Substitutions in a minibinder against an antibiotic biosynthesis monooxygenase family protein

The target is an antibiotic biosynthesis monooxygenase family protein from Acidibrevibacterium fodinaquatile.

Target sequence: MFVVIFEVLPAPGQQETYLALAASLRGVLEGIAGFRSVERFAALARPGWLLSLSFWETEAALITWREQGDHQTAQMRGRWEIFSDYRLRVGRLAPAPGPRSLGLAMAEPGHELAPGGEAFESLYRPGHRVGLYPVAAMAAREGQMVEVLRDYGPKRRDEAPRR

Starting binder: SSQMEKNLRKFFSPKASKKVVDLMVLFVQVLPLIVNGKTDDPRVIQYKKLFEELSDEDKESFNSMFEIIRLILPGVFPN

In silico complex, binder last:
């Protein structure tokens, strides 16, 4: 089982646009072999930040769809119309912690997340929360360990798929 | 779906020509087929042909919209 942890800060005035497009494109994800689920959350500690948390049977495929060369500069421009910043992590669910692990925990309404991580609240299921933790804070006691395979953003490109 | 198409047109129509927006809608509709390796599907073939026939200006316009889709669908495309 794989997880995609996508933290995003929409550009000023673009949060509703991002959420509306994301909701409209859910049917695309449901048509892809290996897709399991996606849920979106608001960060409780970072105003404007959103989390898209998705689960997959396999790592999502890299698609190269253009046959007439790649326009890297044009590709980057489209991102900045709707986003100010992002961090994308691809992970594998793991039974035990390792050198690049994080903890993932969920809480039902009325239950508290353990301290030491960042909490996010569901946009669809009020009071449902997910926490992202450094491995030391989770101690592998509660929630799910995730082995991080890729961790990148707009500036940290070393682990981004294909150069 | 009909609702997905309406929302895509609402967002993209102010940003690009009708021709380019029509092609983006087709792309999103056939995207699961492309990712699942169903590249022999007539609609996938039609999409690829229409994209190749775009002017350089229209290709740039399309690619800018595509970059927005890539980040909205994390885990489908490299970002």
């Amino acid at each position: 089982m794989f997880v995609v942890i996508f933290e995003v800060l929409p550009a000023p005035g673009q949060q509703e646009t991002y959420l509306a497009l994301a909701a409209s494109l859910r049917g695309v994800l449901e048509g892809i072999a290996g897709f399991r689920s996606v849920e979106r959350f608001a960060a409780l500690a970072r105003p404007g930040w959103l989390l898209s948390l998705s689960f997959w049977e396999t790592e999502a495929a890299l698609i190269t769809w253009r046959e007439q060369g790649d326009h890297q500069t044009a590709q980057m421009r489209g991102r900045w119309e709707i986003f100010s910043d992002y961090r994308l992590r691809v992970g594998r669910l793991a039974p035990a912690p390792g050198p690049r692990s994080l903890g993932l925990a969920m809480a039902e309404p009325g239950h508290e997340l353990a301290p030491g991580g960042e909490a996010f609240e569901s946009l669809y299921r009020p009071g449902h929360r997910v926490g992202l933790y450094p491995v030391a804070a989770m101690a592998a006691r509660e929630g799910q360990m995730v082995e991080v395979l890729r961790d990148y953003g707009p500036k940290r490109r070393d682990e981004a798929p294909r150069r | 779906s009909s609702q997905m198409e309406k929302n895509l047109r609402k967002f993209f129509s102010p940003k690009a020509s009708k021709k380019v927006v029509d092609l983006m809608v087709l792309f999103v509709q056939v995207l699961p087929l492309i990712v699942n390796g169903k590249t022999d599907d007539p609609r996938v073939i039609q999409y690829k042909k229409l994209f190749e026939e775009l002017s350089d200006e229209d290709k740039e316009s399309f690619n800018s919209m595509f970059e927005i889709i890539r980040l909205i669908l994390p885990g489908v495309f490299p970002n």

Every structure and every verdict on binding here comes from computation, not measurement.

1. The first mutant combines S64A, I68L and R70H in the binder's fourth helix. I68 rests against the target's I82, while S64 and R70 graze its G78 and Q75. The mutant's affinity is estimated to be lower than that of the start, which remains the working design. A64 reaches the target's W80, L68 its I82 and F83, and H70 its W65, so the added contacts leave the decline unexplained.

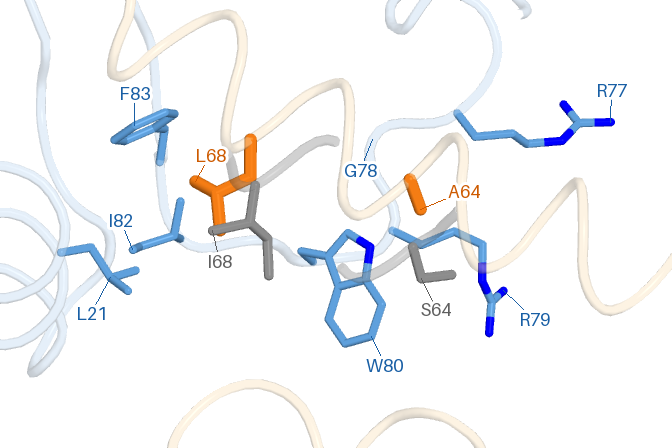
I68L and S64A near the target's W80, I82 and F83, with old side chains in gray, new ones in orange and target residues in blue. In every panel, a dashed line is a polar contact in that particular model; the text goes by what most predictions agree on, which may be fewer bonds.

2. F51Y and E52M alter third-helix residues with no lasting target contact, and G75A alters a loop glycine that brushes the target's V4 and A61. Together they render the binder less potent in the prediction and are dropped. Y51 hydrogen-bonds to the backbone of the target's Q68, M52 stays unengaged, and A75 meets the target's V4 and W56. Alanine may restrict a turn that needs glycine, but this is not tested alone.

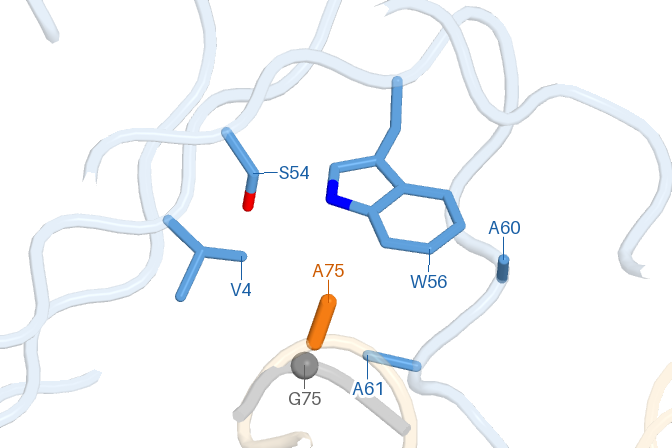
G75A beside the target's V4, W56 and A61.

3. P74G removes a loop proline that lies on the target's strand residues F6 and L88. Following this substitution, the modelled complex is about equally stable, and the working design stands. G74 only skims the target's V4 and L88, while the binder's V76 moves from the target's I32 to W56. The proline ring appears dispensable, perhaps because the loop settles differently.

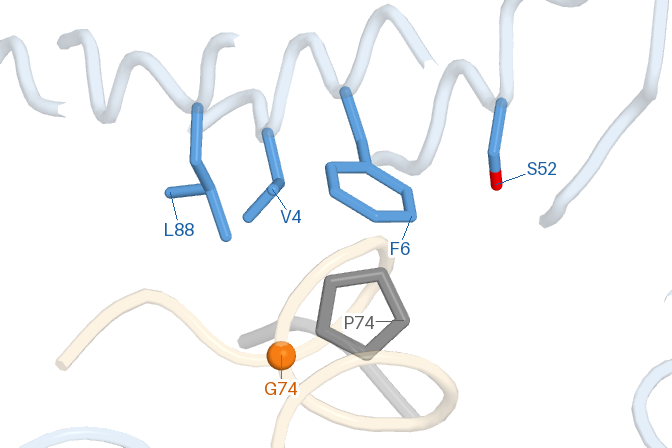
P74G near the target's V4, F6 and L88.

4. Q3E adds a negative charge in the first helix, where Q3 has no regular partner on the target. It leaves predicted affinity about as it is and is not adopted. E3 makes only slight contact with the target's S24, so the charge probably stays in solvent.

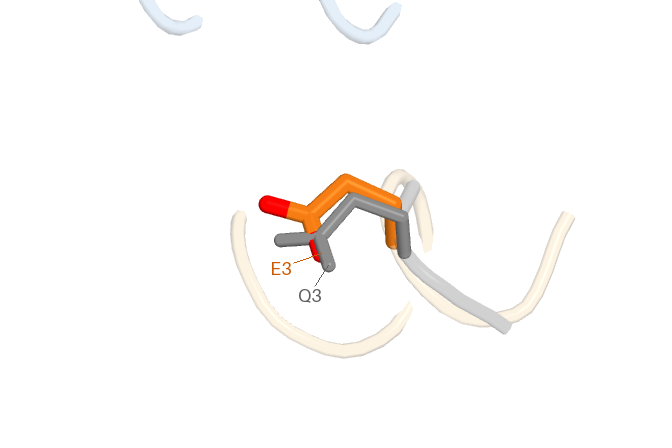
Q3E, with no target residue close enough to be drawn.

5. Next come E52R, F66V and R70H. E52 is clear of the target, while F66 and R70 lightly touch its W65 and Q75. This set seems strongly unfavorable to predicted binding and is discarded. R52 remains unengaged, V66 sits against the target's W65, and H70 against its P161. The binder's V28 gains the target's L25 as M4 loses it. Valine, smaller than phenylalanine and less suited to a helix, may unsettle the fold, though R70H, shared with mutant 1, is also suspect.

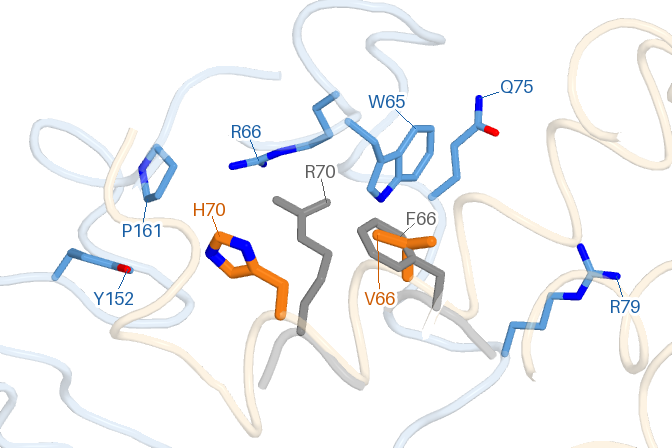
R70H and F66V near the target's W65, Q75 and P161.

6. This mutant carries P32F, K59H and F77M. P32, in the second helix, lies against the target's V28 and G31; K59 has no stable contact; F77 grazes the target's I63 and W65. The predicted direction of binding is downward, so none is kept. The binder shifts on the target, F32 retains only the target's G31, and neither H59 nor M77 holds a contact. A bulky ring may fit poorly where the compact proline sat.

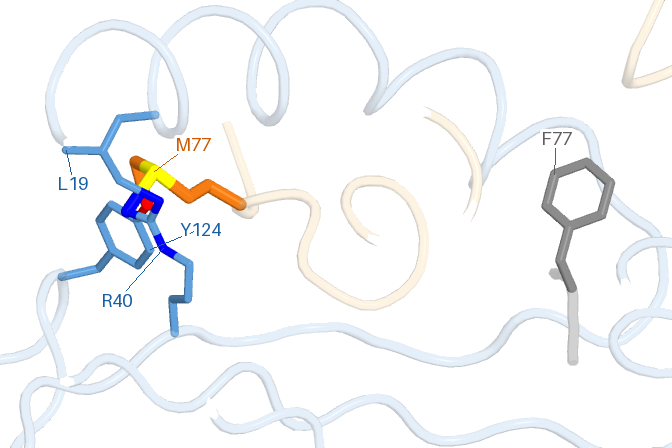
F77M, with the old binder laid onto the new pose and the target's L19, R40 and Y124 drawn.

7. S64G and E67F are now combined with P74G. S64 brushes the target's G78, E67 its Q75, M76 and G78, and P74 covers its F6 and L88. Affinity is estimated to be higher than before, and this mutant becomes the working design. The three new residues touch the target only lightly, but the binder repositions. Its V76 leaves the target's I32, F11 and F12 reach W80, and K15 hydrogen-bonds to the backbone of R79. Since P74G alone changes little, the gain probably needs at least one of the other substitutions and may come through the new placement.

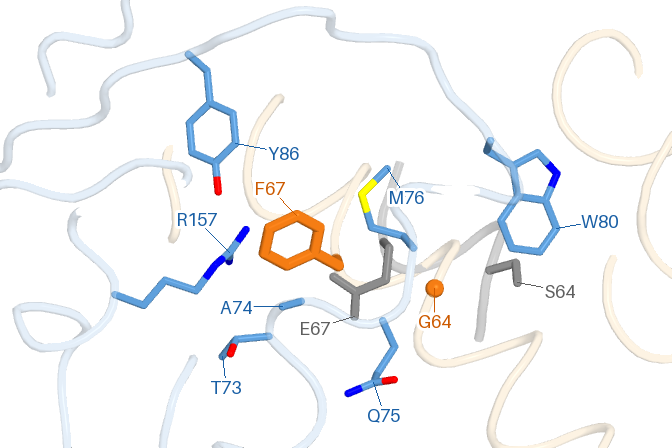
E67F and S64G near the target's M76, W80, Y86 and R157.

8. The substitutions are K15Q, L73I and G74Y. K15 bonds to the backbone of the target's R79 and leans on W80, L73 rests on its L25 and L29, and G74 skims its V4, L62 and L88. The set renders the binder less potent in the model and is rejected. Q15 loses the hydrogen bond, I73 keeps both leucines, and Y74 presses on the target's I32, W56 and L62. The binder moves again, with F27, L31 and F66 gaining the target's W65, F11 losing W80 and V76 losing W56. Tyrosine may be too large where proline and glycine both fit.

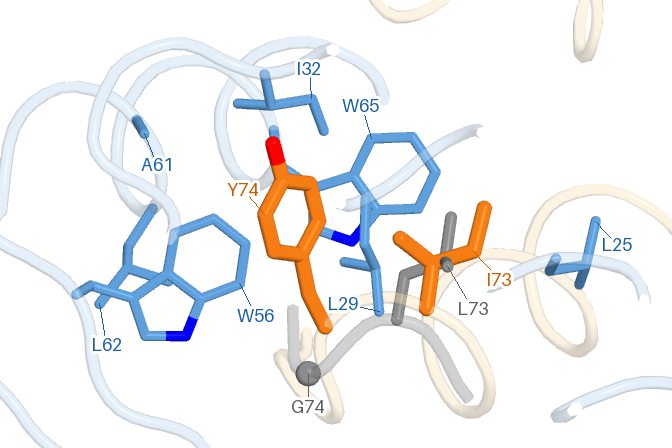
G74Y and L73I among the target's L25, L29, I32, W56 and L62.

9. N36S, F67M and L71E follow. N36 hydrogen-bonds to the target's backbone at G31 and A33, F67 grazes its Y86 and R157, and L71 nestles among its F6, F83 and Y86. After these changes the predicted complex is far less stable, and they are dropped. S36 and M67 hold no contacts, E71 occupies the same aromatic pocket, and the binder's F11 and K15 lose the target's W80 and R79, respectively. Burying a carboxylate is probably costly, as is shortening the side chain that made the hydrogen bonds, but the two effects cannot be separated.

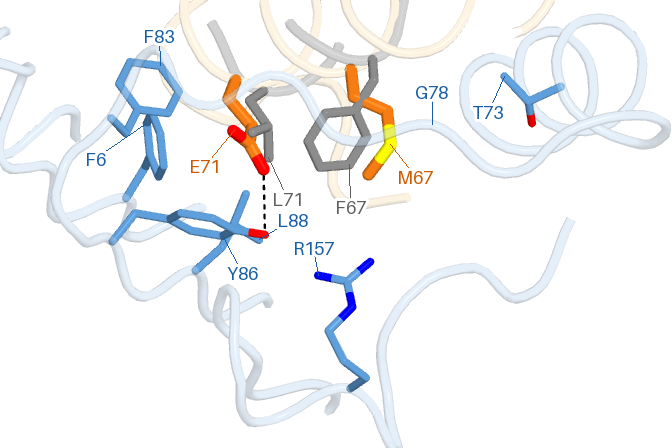
L71E and F67M near the target's F6, F83, Y86 and R157.

10. Consider N63Q, F67E and P78F. N63 is unengaged, F67 has light contact with the target's Y86 and R157, and P78 with its T64. The combination leaves computed affinity roughly as it is and is not retained. Q63 meets the target's T73, E67 its M76, and F78 just reaches its I63. Restoring glutamate at 67 without evident cost suggests that phenylalanine is not essential to the gain in mutant 7, unless the other changes compensate.

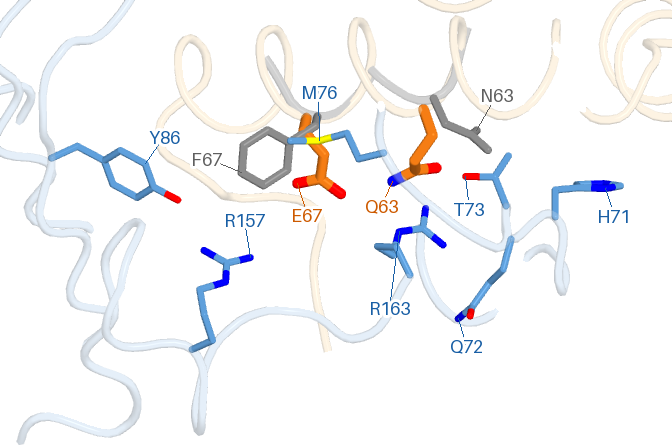
F67E and N63Q near the target's T73, M76 and Y86.

11. This mutant has V28L, M65Y and R70L. The binder's V28 brushes the target's L25 and V28, while M65 and R70 lie on the target's W80 and W65, respectively. The set appears unfavorable to modelled binding and is left behind. L28 contacts the target's L25, Y65 its I82, and L70 its W65. Despite some gains by N7 and I68, the binder's F11 and F12 lose the target's W80, and K15 loses its hydrogen bond. The larger tyrosine may disturb that corner of the interface.

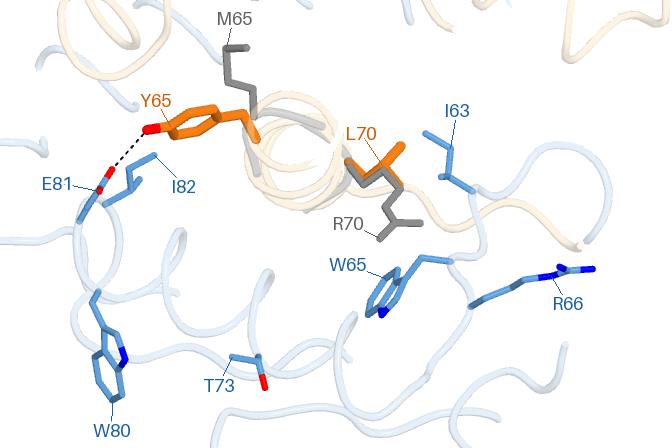
R70L and M65Y near the target's W65, W80 and I82.

12. L50E puts a charge in the third helix, where L50 has no persistent target contact. Predicted binding moves neither up nor down, and the working design is unchanged. E50 is equally unengaged, which probably explains the tolerance, although the binder's L73 picks up the target's V28.

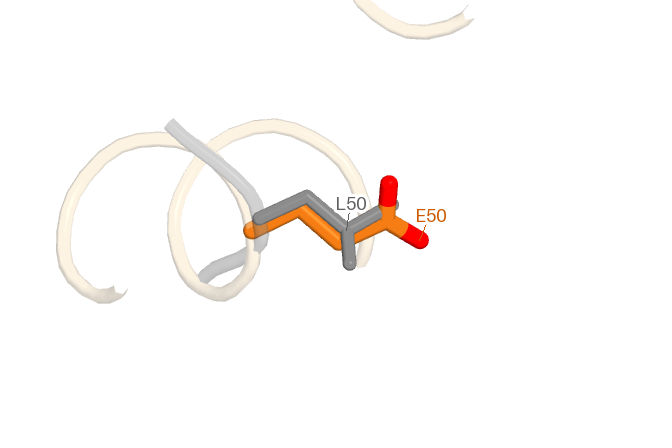
L50E, with no target residue near enough to be shown.

13. F11M replaces a first-helix ring that touches the target's T17, L21, W80 and I82. The mutant's affinity is estimated to exceed that of the working design, which it replaces. M11 keeps three of those partners and exchanges W80 for Y18. The binder's N7 gains the target's A20 and L21, and I68 gains F83, while K15 lets go of R79. Flexible methionine may fit this groove better than a rigid ring. The N7 and I68 gains also occur in mutant 11, so they are not sufficient alone.

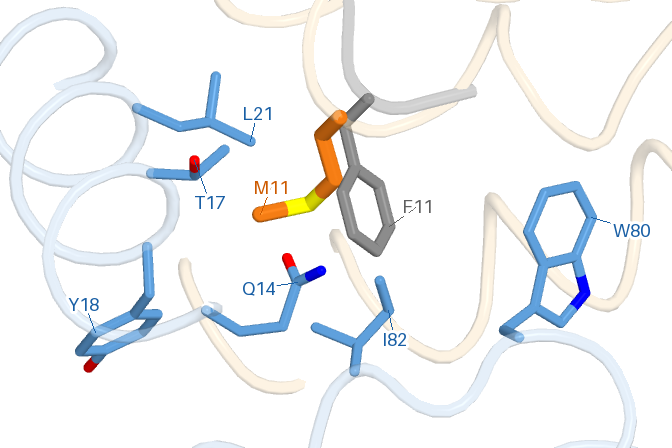
F11M among the target's T17, Y18, L21, W80 and I82.

14. The next set is K15Y, V35A and I45K. K15 now lies on the target's W80 and forms a salt bridge with its E81, V35 touches its I32, and I45 has no target partner. These render the binder more potent in the prediction, and all are carried forward. Y15 lies along the target's E81 and I82, and the binder's F12 also reaches I82. A35 keeps the target's I32, and K45 stays unengaged. Better cover of the nonpolar I82 may outweigh the lost salt bridge, though no substitution is isolated.

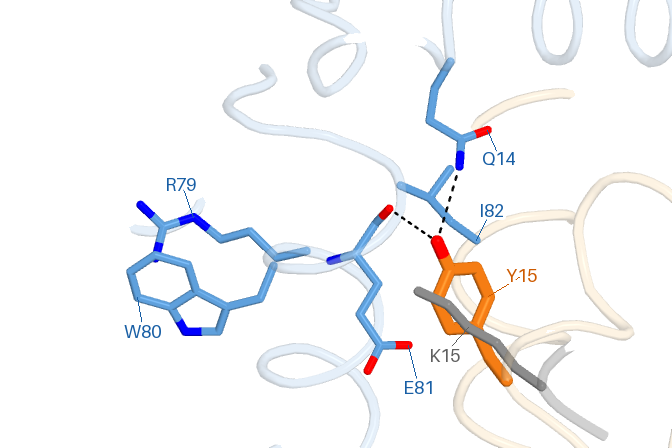
K15Y beside the target's W80, E81 and I82.

15. Q3E returns with L26K and K48F. Q3 grazes the target's S24, and L26 and K48 make no sustained contact. The resulting complex is predicted to be about equally stable, so the working design stays. E3 still grazes that serine, K26 remains free, and F48 reaches the target's W65, while the binder's V76 loses the target's A61. These peripheral changes may be minor or may cancel.

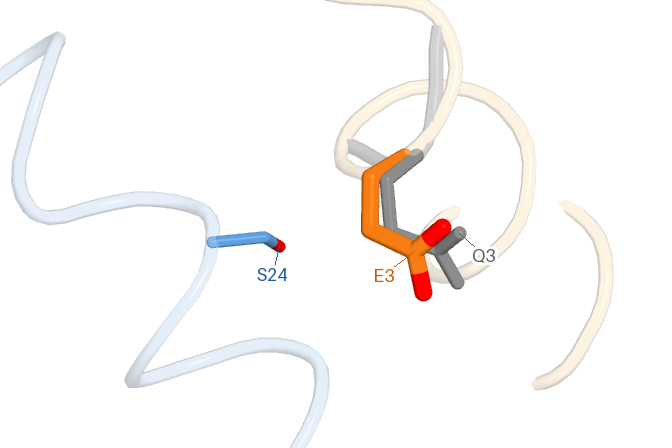
Q3E beside the target's S24.

16. K48F is now tried alone, replacing a lysine with no firm target contact. It leaves expected affinity essentially as it is and is not kept. F48 finds no lasting partner, and the binder's V76 again loses the target's A61. The ring's contact in mutant 15 thus looks incidental.

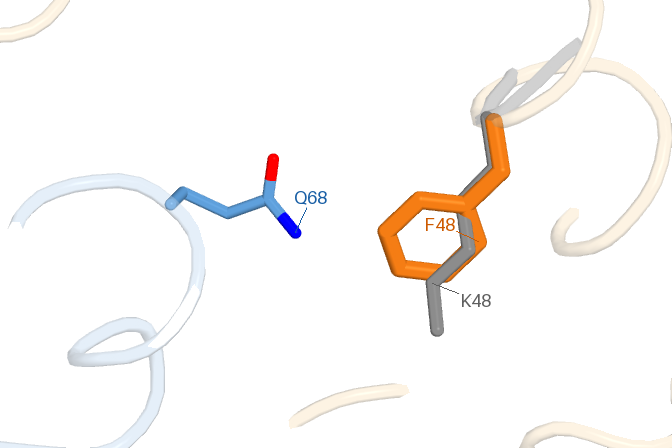
K48F near the target's Q68.

17. Here M24I and L50E accompany I69L. M24 and L50 are unengaged, and I69 brushes the target's L21 and L25. The set seems inconsequential for predicted binding and is not adopted. I24 and E50 stay off the target, and L69 skims only its L25. The binder's M4, L31 and I68 gain the target's V28, I32 and R79, respectively, without evident benefit. Conservative or distant changes appear to be tolerated here.

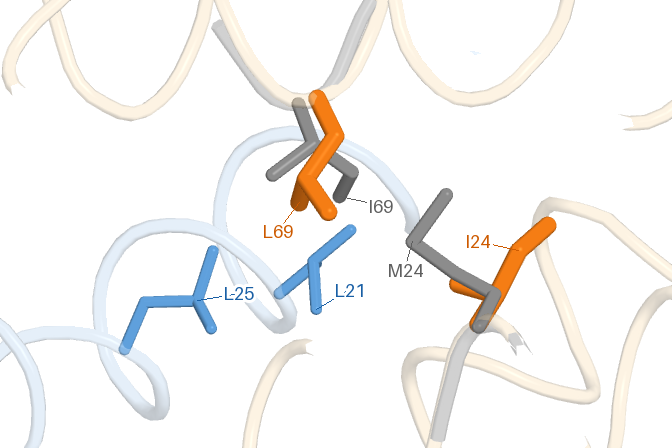
I69L and M24I near the target's L21 and L25.

18. This mutant joins Q3E, V28A and M65L. Q3 lightly touches the target's S24, the binder's V28 grazes the target's L25 and V28, and M65 now has no steady partner. The direction for predicted binding is downward, and the set is dropped. E3 behaves as before, A28 brushes only the target's V28, and L65 meets its W80. The binder's G64 backbone also hydrogen-bonds to that tryptophan, while V76 loses the target's A61. The contacts offer no clear explanation, but Q3E is neutral elsewhere, which points toward positions 28 and 65, both also changed in mutant 11.

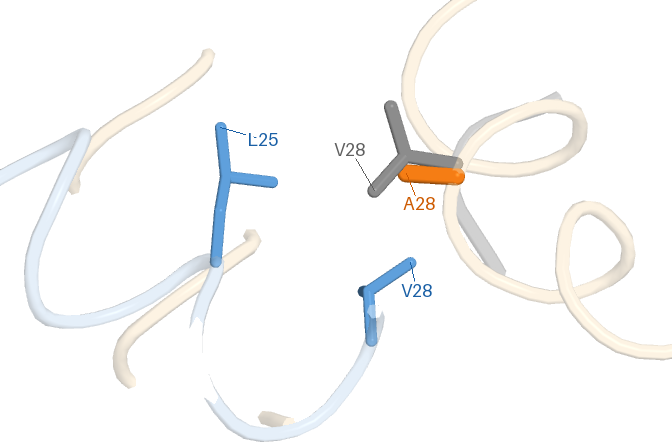
V28A in the binder, beside the target's L25 and V28.

The best design overall is mutant 14, carrying F11M, K15Y, V35A, I45K, S64G, E67F and P74G. It is predicted to bind far better than the start, with a confidently modelled interface.

Final binder: SSQMEKNLRKMFSPYASKKVVDLMVLFVQVLPLIANGKTDDPRVKQYKKLFEELSDEDKESFNGMFFIIRLILGGVFPN

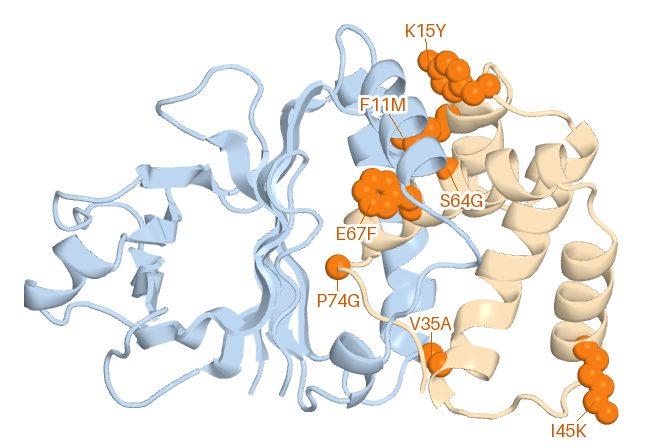
The whole final complex, with the target in pale blue, the binder in pale orange and side chains that differ from the start as orange spheres.

The predictions favor a largely nonpolar interface. In the binder's fourth helix, aliphatic side chains carry the center: L71 against the target's F6, F83, Y86 and L88, I68 against I82 and F83, I72 against Y18, L21, A22 and F83, and L73 against L25 and L29. The binder's F66, R70 and F77 gather around the target's W65, and V76 covers its W56 and A61.

At binder position 11, flexible methionine is favored over phenylalanine, the one gain traced to a single substitution. It joins F12 and Y15 around the target's I82. Compact residues at binder positions 32 and 35 suit the target's V28, G31 and I32, and glycines at 64, 74 and 75 are compatible with the favored placement. Two binder asparagines supply hydrogen bonds, N7 to the target's A20 backbone and S24, and N36 to its G31 and A33 backbone.

The predictions argue against a charge at binder position 71, a shorter side chain at 36, large rings at 32 or 74, and replacing V28, M65, F66 or R70, though each warning rests on combined substitutions. Positions 3, 48 and 50 tolerate the changes tried without predicted gain, and extra contacts alone do not reliably improve modelled binding.